A nanobody against a Klebsiella glycosyltransferase

A surface that mixes greasy side chains, charges and exposed backbone poses a chemical problem: a binder has to cover the nonpolar parts without leaving polar groups stripped of water and unpaired. The site studied here, on beta-1,6-N-acetylglucosaminyltransferase from Klebsiella pneumoniae, presented such a mixture across helices, strands and loops. The binder was a 115-residue nanobody. Nothing was tested at the bench, and all structures and binding effects were computed.

Target sequence: MKKIFCITCHKISNALSITVEYLSSFSENTILIHVDKKSKIEGFYNLLHFNKDNVVFIPDRIDVTWGTYSQIQASLNLFNKALEYDFDYLFYCQEMISHAYQMNKLMCN

Starting nanobody: QVQLVESGGALVQPGGSLRLSCAASGFTLGDYELRWYRQAPGKEREWVAGMIIGDDFTSYEDSVKGRFTISRDDARNTVYLQMNSLKPEDTAVYYCNVPGLGGYWGQGTQVTVSS

Structure prediction before any mutation:
């Protein structure tokens, strides 16, 4: 079963690192990552050491502002990229509401 | 049919320069991440440099920073690796790769740095 995991993020976290390492360990999975345009991508790029072939950083990064259309736009860029792949299931993963709660877990639907 | 073709590898003296090419056919590179890897005899393939083409982001492994530069030519659907100040340790087969799309790999191009 080919699965695509679409992830939005703005900072490096243990939750992000653990989730990407786990999901990428399955060769049929593809992990598409949108890094907020405000963030320096070099640190996120280091995640490639976990599984280089199926972790993909998308180029159309959005400057995401909470509570605005930019959140939807970032998700749409991920979904549009995912349509280039052959998959059986697509999952959207986002950090839990971080400014309202201390969340260390990605939620994937 | 999707293909990546590396070219430009050669035998050069230490301190010399080469430009490698990664030409894509069957798809447009401008929507993808492209990575350069190298593999020396008896060693594992190692990441050298990467580019997120649409974002103009590039990143380099520490030992090649300041010596290697990725660039692109959208009209030729090609990415280049400019290698300057070459050292014997740079001797390897160099590969380009587009992650995520079935692991598209080129055939590789041999770079040999020897006096």
């Amino acid at each position: 079963m080919k699965k695509i995991f679409c992830i939005t993020c703005h900072k490096i976290s243990n939750a992000l690192s653990i989730t990407v390492e786990y999901l990428s360990s399955f060769s049929e999975n593809t992990i598409l990552i949108h890094v907020d345009k405000k963030s320096k991508i070099e640190g996120f790029y280091n995640l490639l050491h976990f599984n280089k072939d199926n972790v993909v950083f998308i180029p159309d990064r959005i400057d995401v502002t909470w509570g605005t259309y930019s959140q939807i736009q970032a998700s749409l860029n991920l979904f549009n990229k995912a349509l280039e792949y052959d998959f059986d299931y697509l999952f959207y993963c986002q950090e839990m509401i971080s400014h309202a709660y201390q969340m260390n877990k990605l939620m994937c639907n | 049919q999707v293909q990546l073709v590396e070219s430009g590898g050669a035998l050069v003296q230490p301190g010399g320069s080469l430009r490698l090419s990664c030409a894509a056919s069957g798809f447009t590179l401008g929507d993808y991440e492209l990575r350069w890897y190298r593999q020396a005899p008896g060693k594992e393939r190692e990441w050298v440099a990467g580019m997120i083409i649409g974002d103009d982001f590039t990143s380099y492994e520490d030992s090649v920073k300041g010596r290697f530069t990725i660039s692109r030519d959208d009209a030729r659907n090609t990415v280049y690796l400019q290698m300057n100040s070459l050292k014997p340790e740079d001797t390897a087969v160099y590969y380009c790769n587009v992650p995520g799309l079935g692991g598209y790999w080129g055939q590789g191009t041999q770079v040999t740095v020897s006096s």

Residues are numbered sequentially along each chain, not by an antibody scheme, and all mutations were in the binder. At the start, its CDR2 residues I52 and F57 lay against the target's I41 and Y45, and D55 formed a salt bridge with target R61. In CDR1, E33 and R35 hydrogen-bonded to target backbone, while CDR3 met the target's D53 and Y85.

The first candidate was E33D/I52F/L101P, and its predicted hold on the target was stronger than that of the starting design. The shorter D33 kept a hydrogen bond to target Y45 but no longer reached the backbone of target F57. F52 packed only against target I41, where isoleucine had also met Y45, F57 and P59. In CDR3, P101 rested on target E84 instead of Y85, and framework W47 gained a backbone hydrogen bond to target N51. Proline may have stiffened the loop, but the contacts did not clearly explain the gain. All three mutations were carried forward.

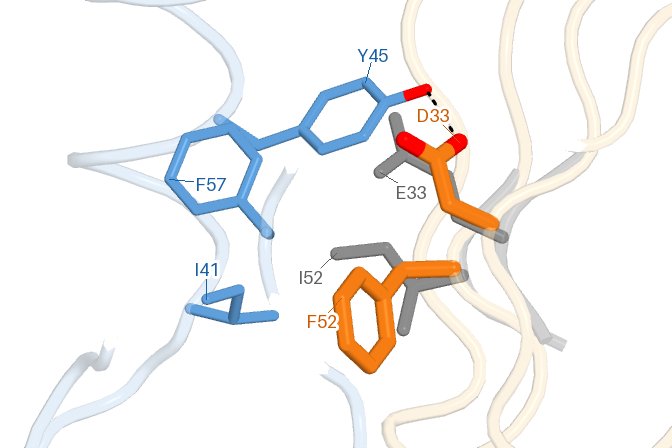
I52F and E33D near target I41, Y45 and F57, with the old binder laid onto the new pose; old side chains are gray, new ones orange and target residues blue. Throughout, dashed lines are the polar contacts of just the one model drawn; the text follows the consensus of the predictions, so the two can differ.

The G50F/F52V/P101D variant was predicted to lose much of its affinity relative to the best design so far, and it could not be placed reliably. In CDR2, G50 had only grazed target Y45, and F52 had leaned on I41. A ring at 50 may have crowded the interface, while aspartate at 101 would have brought a like charge toward target E84.

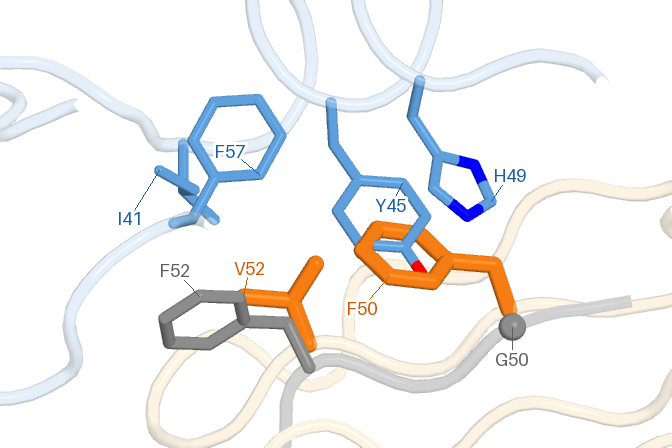
F52V and G50F laid onto the earlier pose, near target I41, Y45, H49 and F57.

Following R35G/M51F/F57I/G100A, the modelled complex was far less stable, with no dependable pose. Binder M51 and G100 had made only glancing contacts, but R35 had hydrogen-bonded to the backbone of target K52 and V55, and binder F57 had covered I41, E42 and Y45. Arginine can donate to several carbonyl oxygens at once, so its removal was one plausible cause.

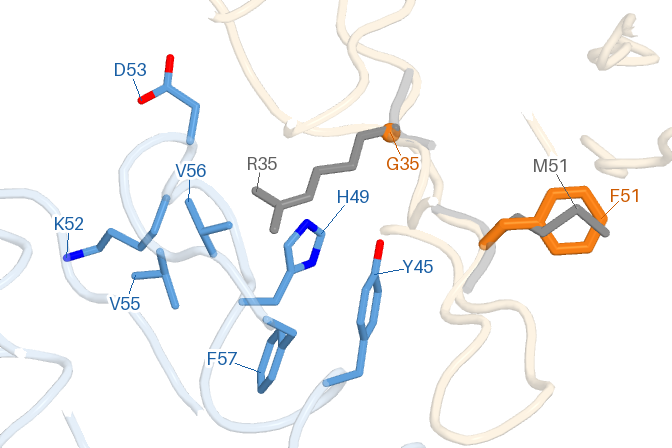
R35G and M51F laid onto the earlier pose, near target Y45, H49, K52 and V55.

The interaction made by D33V/G50W was computed to be much weaker than that of the best design so far, and its geometry was uncertain. Both positions had faced target Y45. Valine could not replace the aspartate's hydrogen bond, and tryptophan may have needed more room than the glycine site offered.

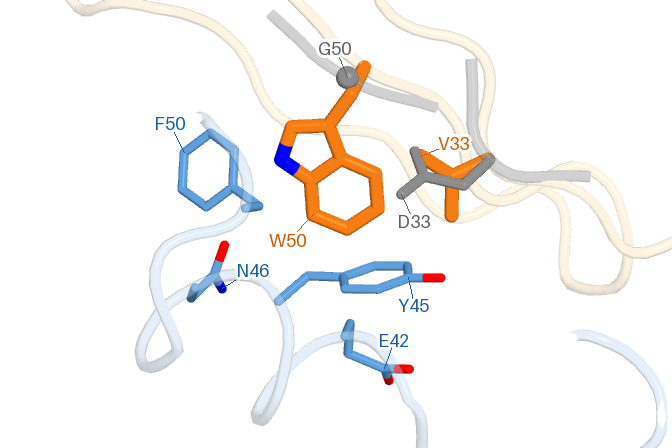
G50W and D33V beside target E42, Y45, N46 and F50.

For G50N/P101M, the predicted grip was far looser than before, and no clear pose emerged. Asparagine put a polar side chain where glycine had skimmed target Y45, and flexible methionine replaced the rigid proline against E84. Either could have been responsible.

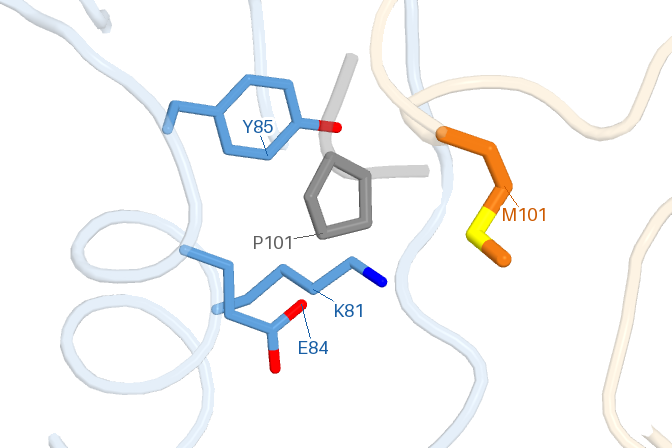
P101M laid onto the earlier pose, near target K81, E84 and Y85.

The D31N/F57L interface was predicted to be worse than that of the best design so far. CDR1 position 31 scarcely met the target with either side chain. Leucine at 57, however, reached only target I41, giving up E42 and Y45, and binder D55 also left I41. Although binder W47 now packed on Y45, the result suggested that a broad ring suited this helix better than a branched chain.

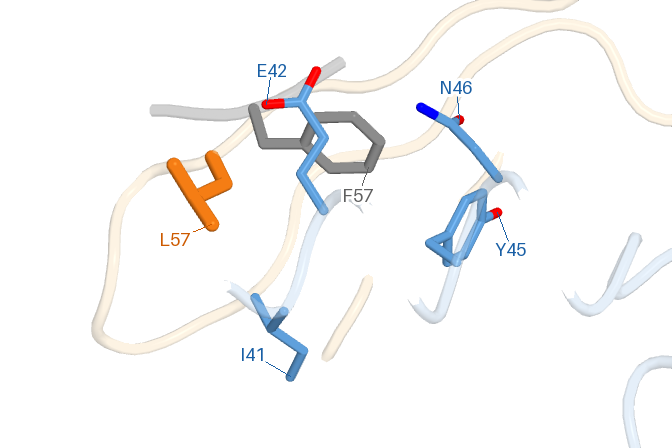
F57L beside target I41, E42, Y45 and N46.

In the D31Y/F52I/F57Y/G102T variant, the binder's modelled hold was weaker. Y31 and I52 both gained packing on target P59, while T102 in CDR3, like the glycine before it, made no lasting contact. Y57 hydrogen-bonded to the backbone of target E42 but lost Y45, and binder W47 stopped packing on H49 and N51. Those losses may have outweighed the additions, which included a restored bond from binder D33 to the backbone of target F57.

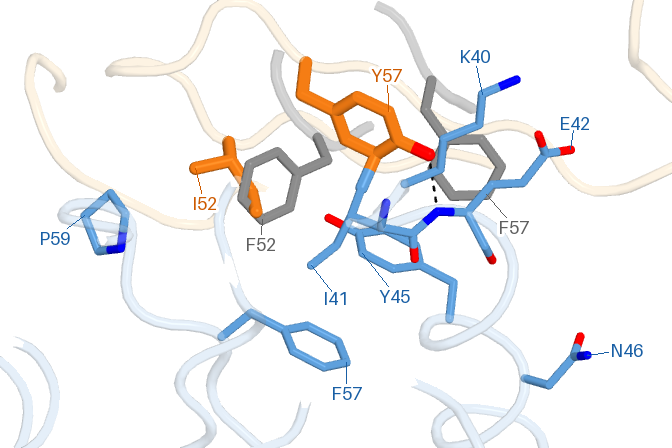
F52I and F57Y near target I41, E42, Y45, F57 and P59.

F57G/P101A lost predicted affinity. A101 still packed on target E84, but G57 had no side chain to cover I41, E42 and Y45. Binder M51 and F52 formed new backbone hydrogen bonds to target Y45, while D33 lost its packing there. The rearrangement apparently did not make up for the missing ring.

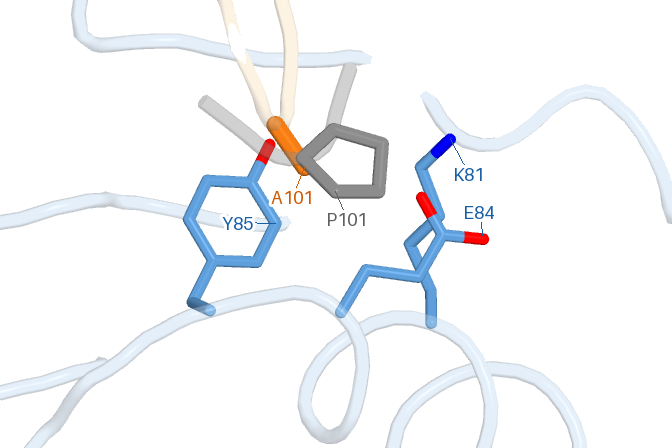
P101A beside target K81, E84 and Y85.

Following D33N/R35Y/F57I/P99V, the complex was predicted to be much less stable and had no trustworthy pose. These positions had met target Y45, the backbone of K52 and V55, the I41 patch and V56, respectively. Tyrosine was a poor chemical substitute for a charged, multiple hydrogen-bond donor, though the other mutations could also have contributed.

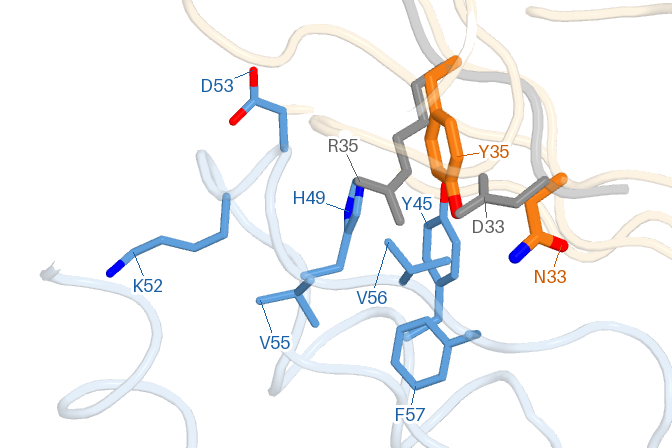
R35Y and D33N laid onto the earlier pose, near target Y45, K52, V55 and F57.

With R35Y/F57Y/P101K, the computed interaction fell far below the strength of the best design so far, and the binder's position was unresolved. Lysine at 101 might in principle have paired with target E84. Any such benefit evidently failed to offset altering the arginine at the target's backbone and the ring on its helix.

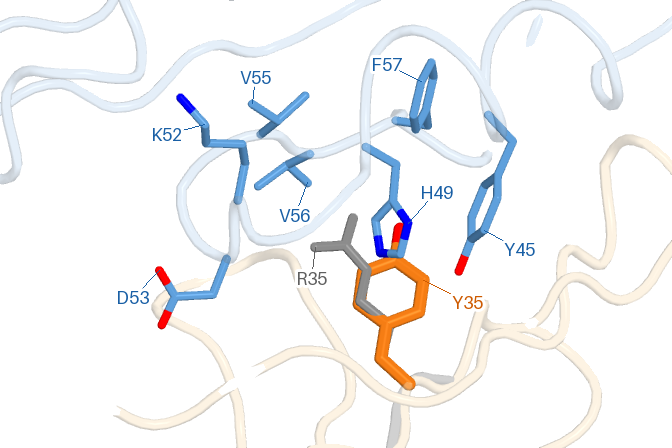
R35Y laid onto the earlier pose, near target H49, K52, D53 and V55.

The D31Y/G50L variant's predicted grip was looser than before. Y31 only brushed the target. L50 packed on target Y45 and F50, showing that a side chain could fit here, and binder R35 gained a bond to the backbone of target F50. However, binder S59 lost Y45, and W47 lost both H49 and its hydrogen bond to N51. Filling this space seemed to come at the neighbors' expense.

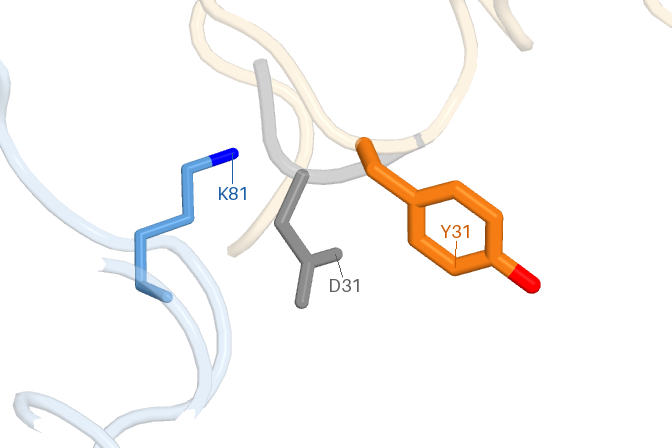
D31Y near target K81, with the old binder laid onto the new pose.

For G30Y/D31Y/N97K/P99A, the modelled interface was better than that of the best design so far. In CDR3, N97 had made no steady contact, whereas the longer, positive K97 formed a salt bridge with target D53. A99 kept the packing on V56. In CDR1, Y30 stayed clear of the target, while Y31 packed on D60 and made a backbone hydrogen bond to K81. Binder F52 also reached target P59, and D33 regained the backbone of target F57. The new charge pair was an appealing explanation, but it was not isolated. All four mutations were kept.

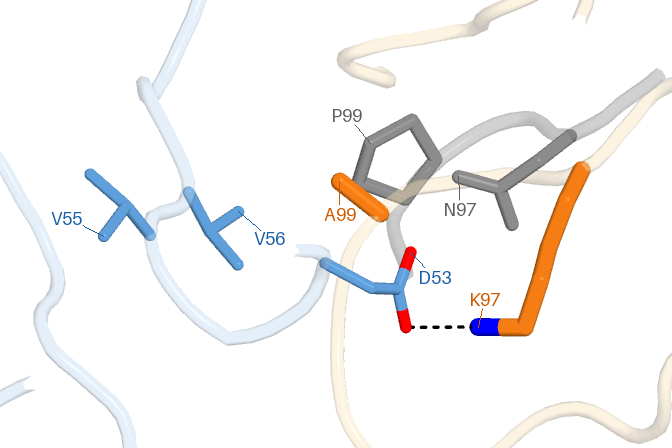
P99A and N97K beside target D53, V55 and V56.

In the R35Y/I53A/D55G/G100Y variant, the predicted hold was far weaker, with no reliable placement. Binder I53 had been peripheral, but the other three residues had supplied polar links: R35 to the backbone of target F50, K52 and V55, D55 to R61, and G100 backbone to backbone with D53. Disturbing all three together probably cost too much.

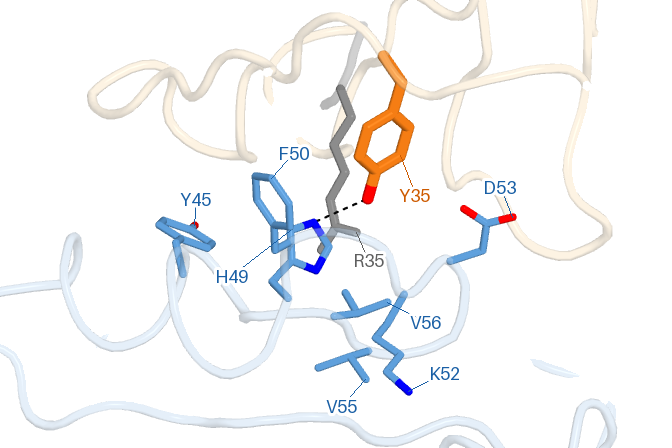
R35Y beside target H49, F50, K52 and V55.

D33E/F52I/A99P/P101L, which restored four starting residues, was computed to lose a great deal of affinity. E33 and I52 kept every partner of the residues they replaced. In CDR3, however, P99 and L101 only grazed the target, where A99 had packed on V56 and P101 on T30 and Y85. Binder Y31 also left target D60, though Y32 gained a hydrogen bond to E84. The placement of proline may have governed how well CDR3 settled, but the contacts accounted only partly for so large a drop.

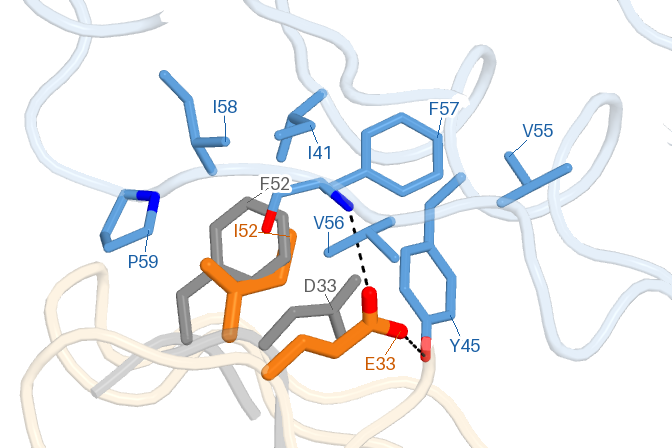
F52I and D33E near target I41, Y45, F57 and P59.

Following L34F/G54R, the modelled complex was more stable. CDR1 position 34 had no steady target contact before or after. In CDR2, G54 had also been out of contact, but R54 packed on target P59 and D60 and formed a salt bridge with D60. Binder G100 added a hydrogen bond to target D53, while Y31 lost D60 and D33 lost its bond to Y45. Arginine's reach and charge likely suited this acidic spot, although F34 may have helped indirectly. Both mutations were carried forward.

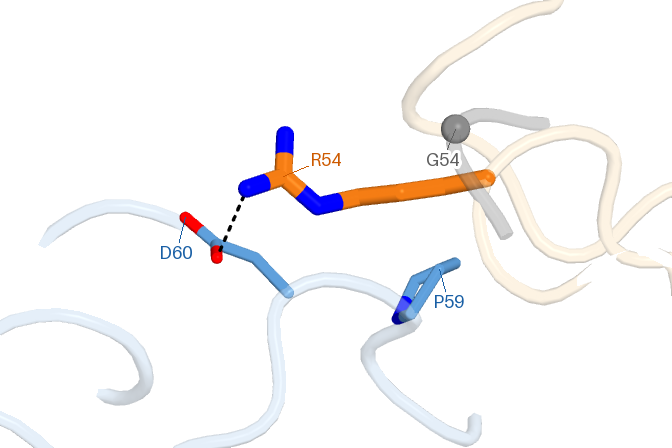
G54R beside target P59 and D60.

The interaction made by R35I/S59N/P101I was predicted to be much weaker than that of the best design so far, and no convincing pose was found. Isoleucine could not donate the hydrogen bonds that R35 had made to target Y45, K52 and V55. The other mutations altered the serine that met target Y45 and N46 and the proline resting on T30 and Y85.

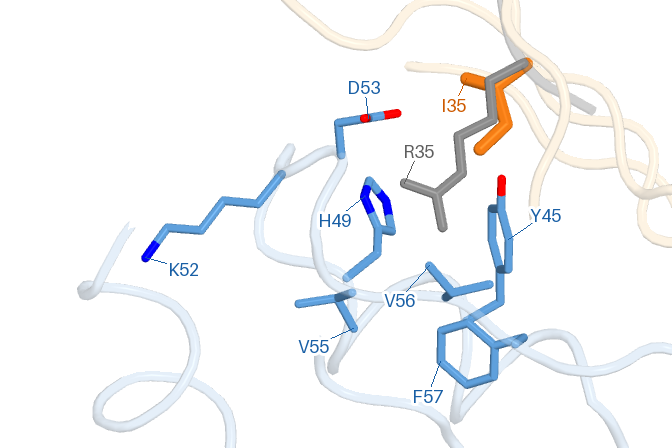
R35I laid onto the earlier pose, near target Y45, K52 and V55.

Y32F/R35N/F57L had a far looser predicted grip, and its orientation was undetermined. Binder Y32 had made only marginal contact. Asparagine at 35 could still donate hydrogen bonds, but it was neutral and probably too short to stand in for arginine, while leucine again removed the ring from target I41, E42 and Y45.

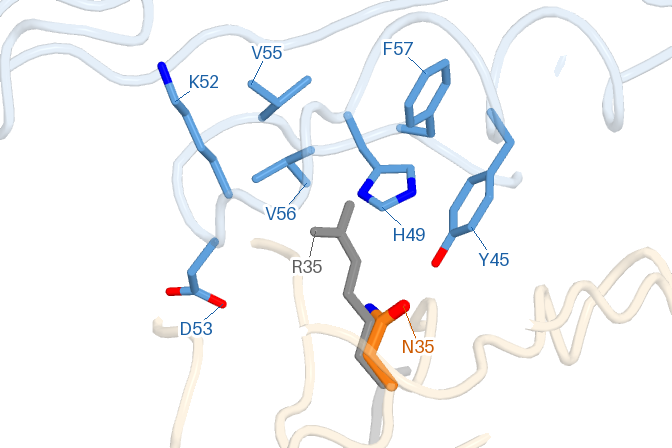
R35N laid onto the earlier pose, near target Y45, K52, D53 and V55.

The Y32F/R35N/F57W/K97V interface was computed to be far worse than that of the best design so far, without a well-defined pose. Position 57 stayed aromatic, but the arginine's hydrogen bonds were again at stake, and valine at 97 could not pair with target D53. Losing both positive charges near this loop was a likely cause, which left the merit of tryptophan unknown.

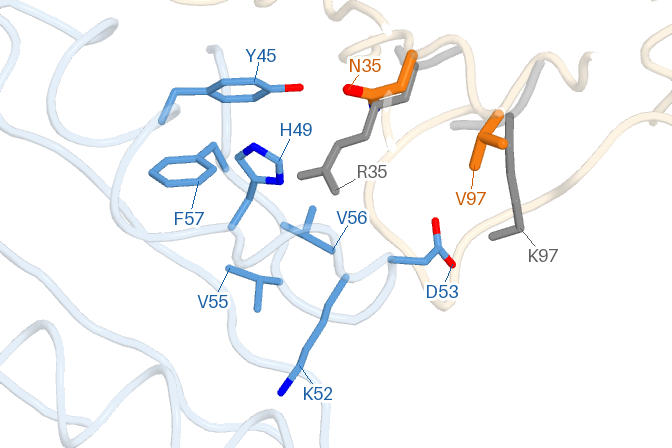
R35N and K97V laid onto the earlier pose, near target K52, D53, V55 and V56.

The best design overall came from the L34F/G54R candidate and carried G30Y/D31Y/E33D/L34F/I52F/G54R/N97K/P99A/L101P. It was predicted to bind far better than the starting nanobody, with a confidently modelled interface.

Final nanobody: QVQLVESGGALVQPGGSLRLSCAASGFTLYYYDFRWYRQAPGKEREWVAGMFIRDDFTSYEDSVKGRFTISRDDARNTVYLQMNSLKPEDTAVYYCKVAGPGGYWGQGTQVTVSS

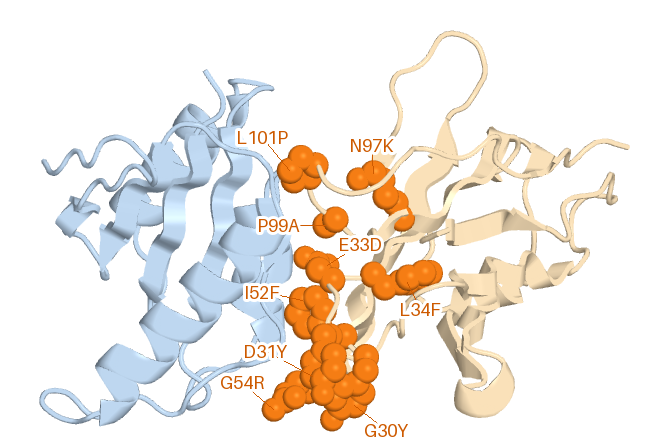
The whole final complex, with the target pale blue, the binder pale orange and side chains that differ from the start as orange spheres.

The predictions favored a binder that covered the target's I41 and Y45 with aromatic side chains, here F52 and F57, with W47 extending the cover to H49 and N51. Around this patch they favored long, positive residues: R35 for the backbone of target K52 and V55, K97 for D53, and R54 for D60. Acidic binder residues completed the polar contacts, D55 with target R61 and D33 with the backbone of target F57. In CDR3, the preferred combination was a small A99 against target V56, G100 bonded to D53, and a rigid P101 against T30 and Y85.

The predictions argued against replacing binder R35, since every candidate that did so fared far worse, and against changing binder F57 or adding a side chain at G50. Because mutations always came in groups, these preferences remained inferences, but they suggested preserving the aromatic patch and backbone hydrogen bonds while pairing the charges around them.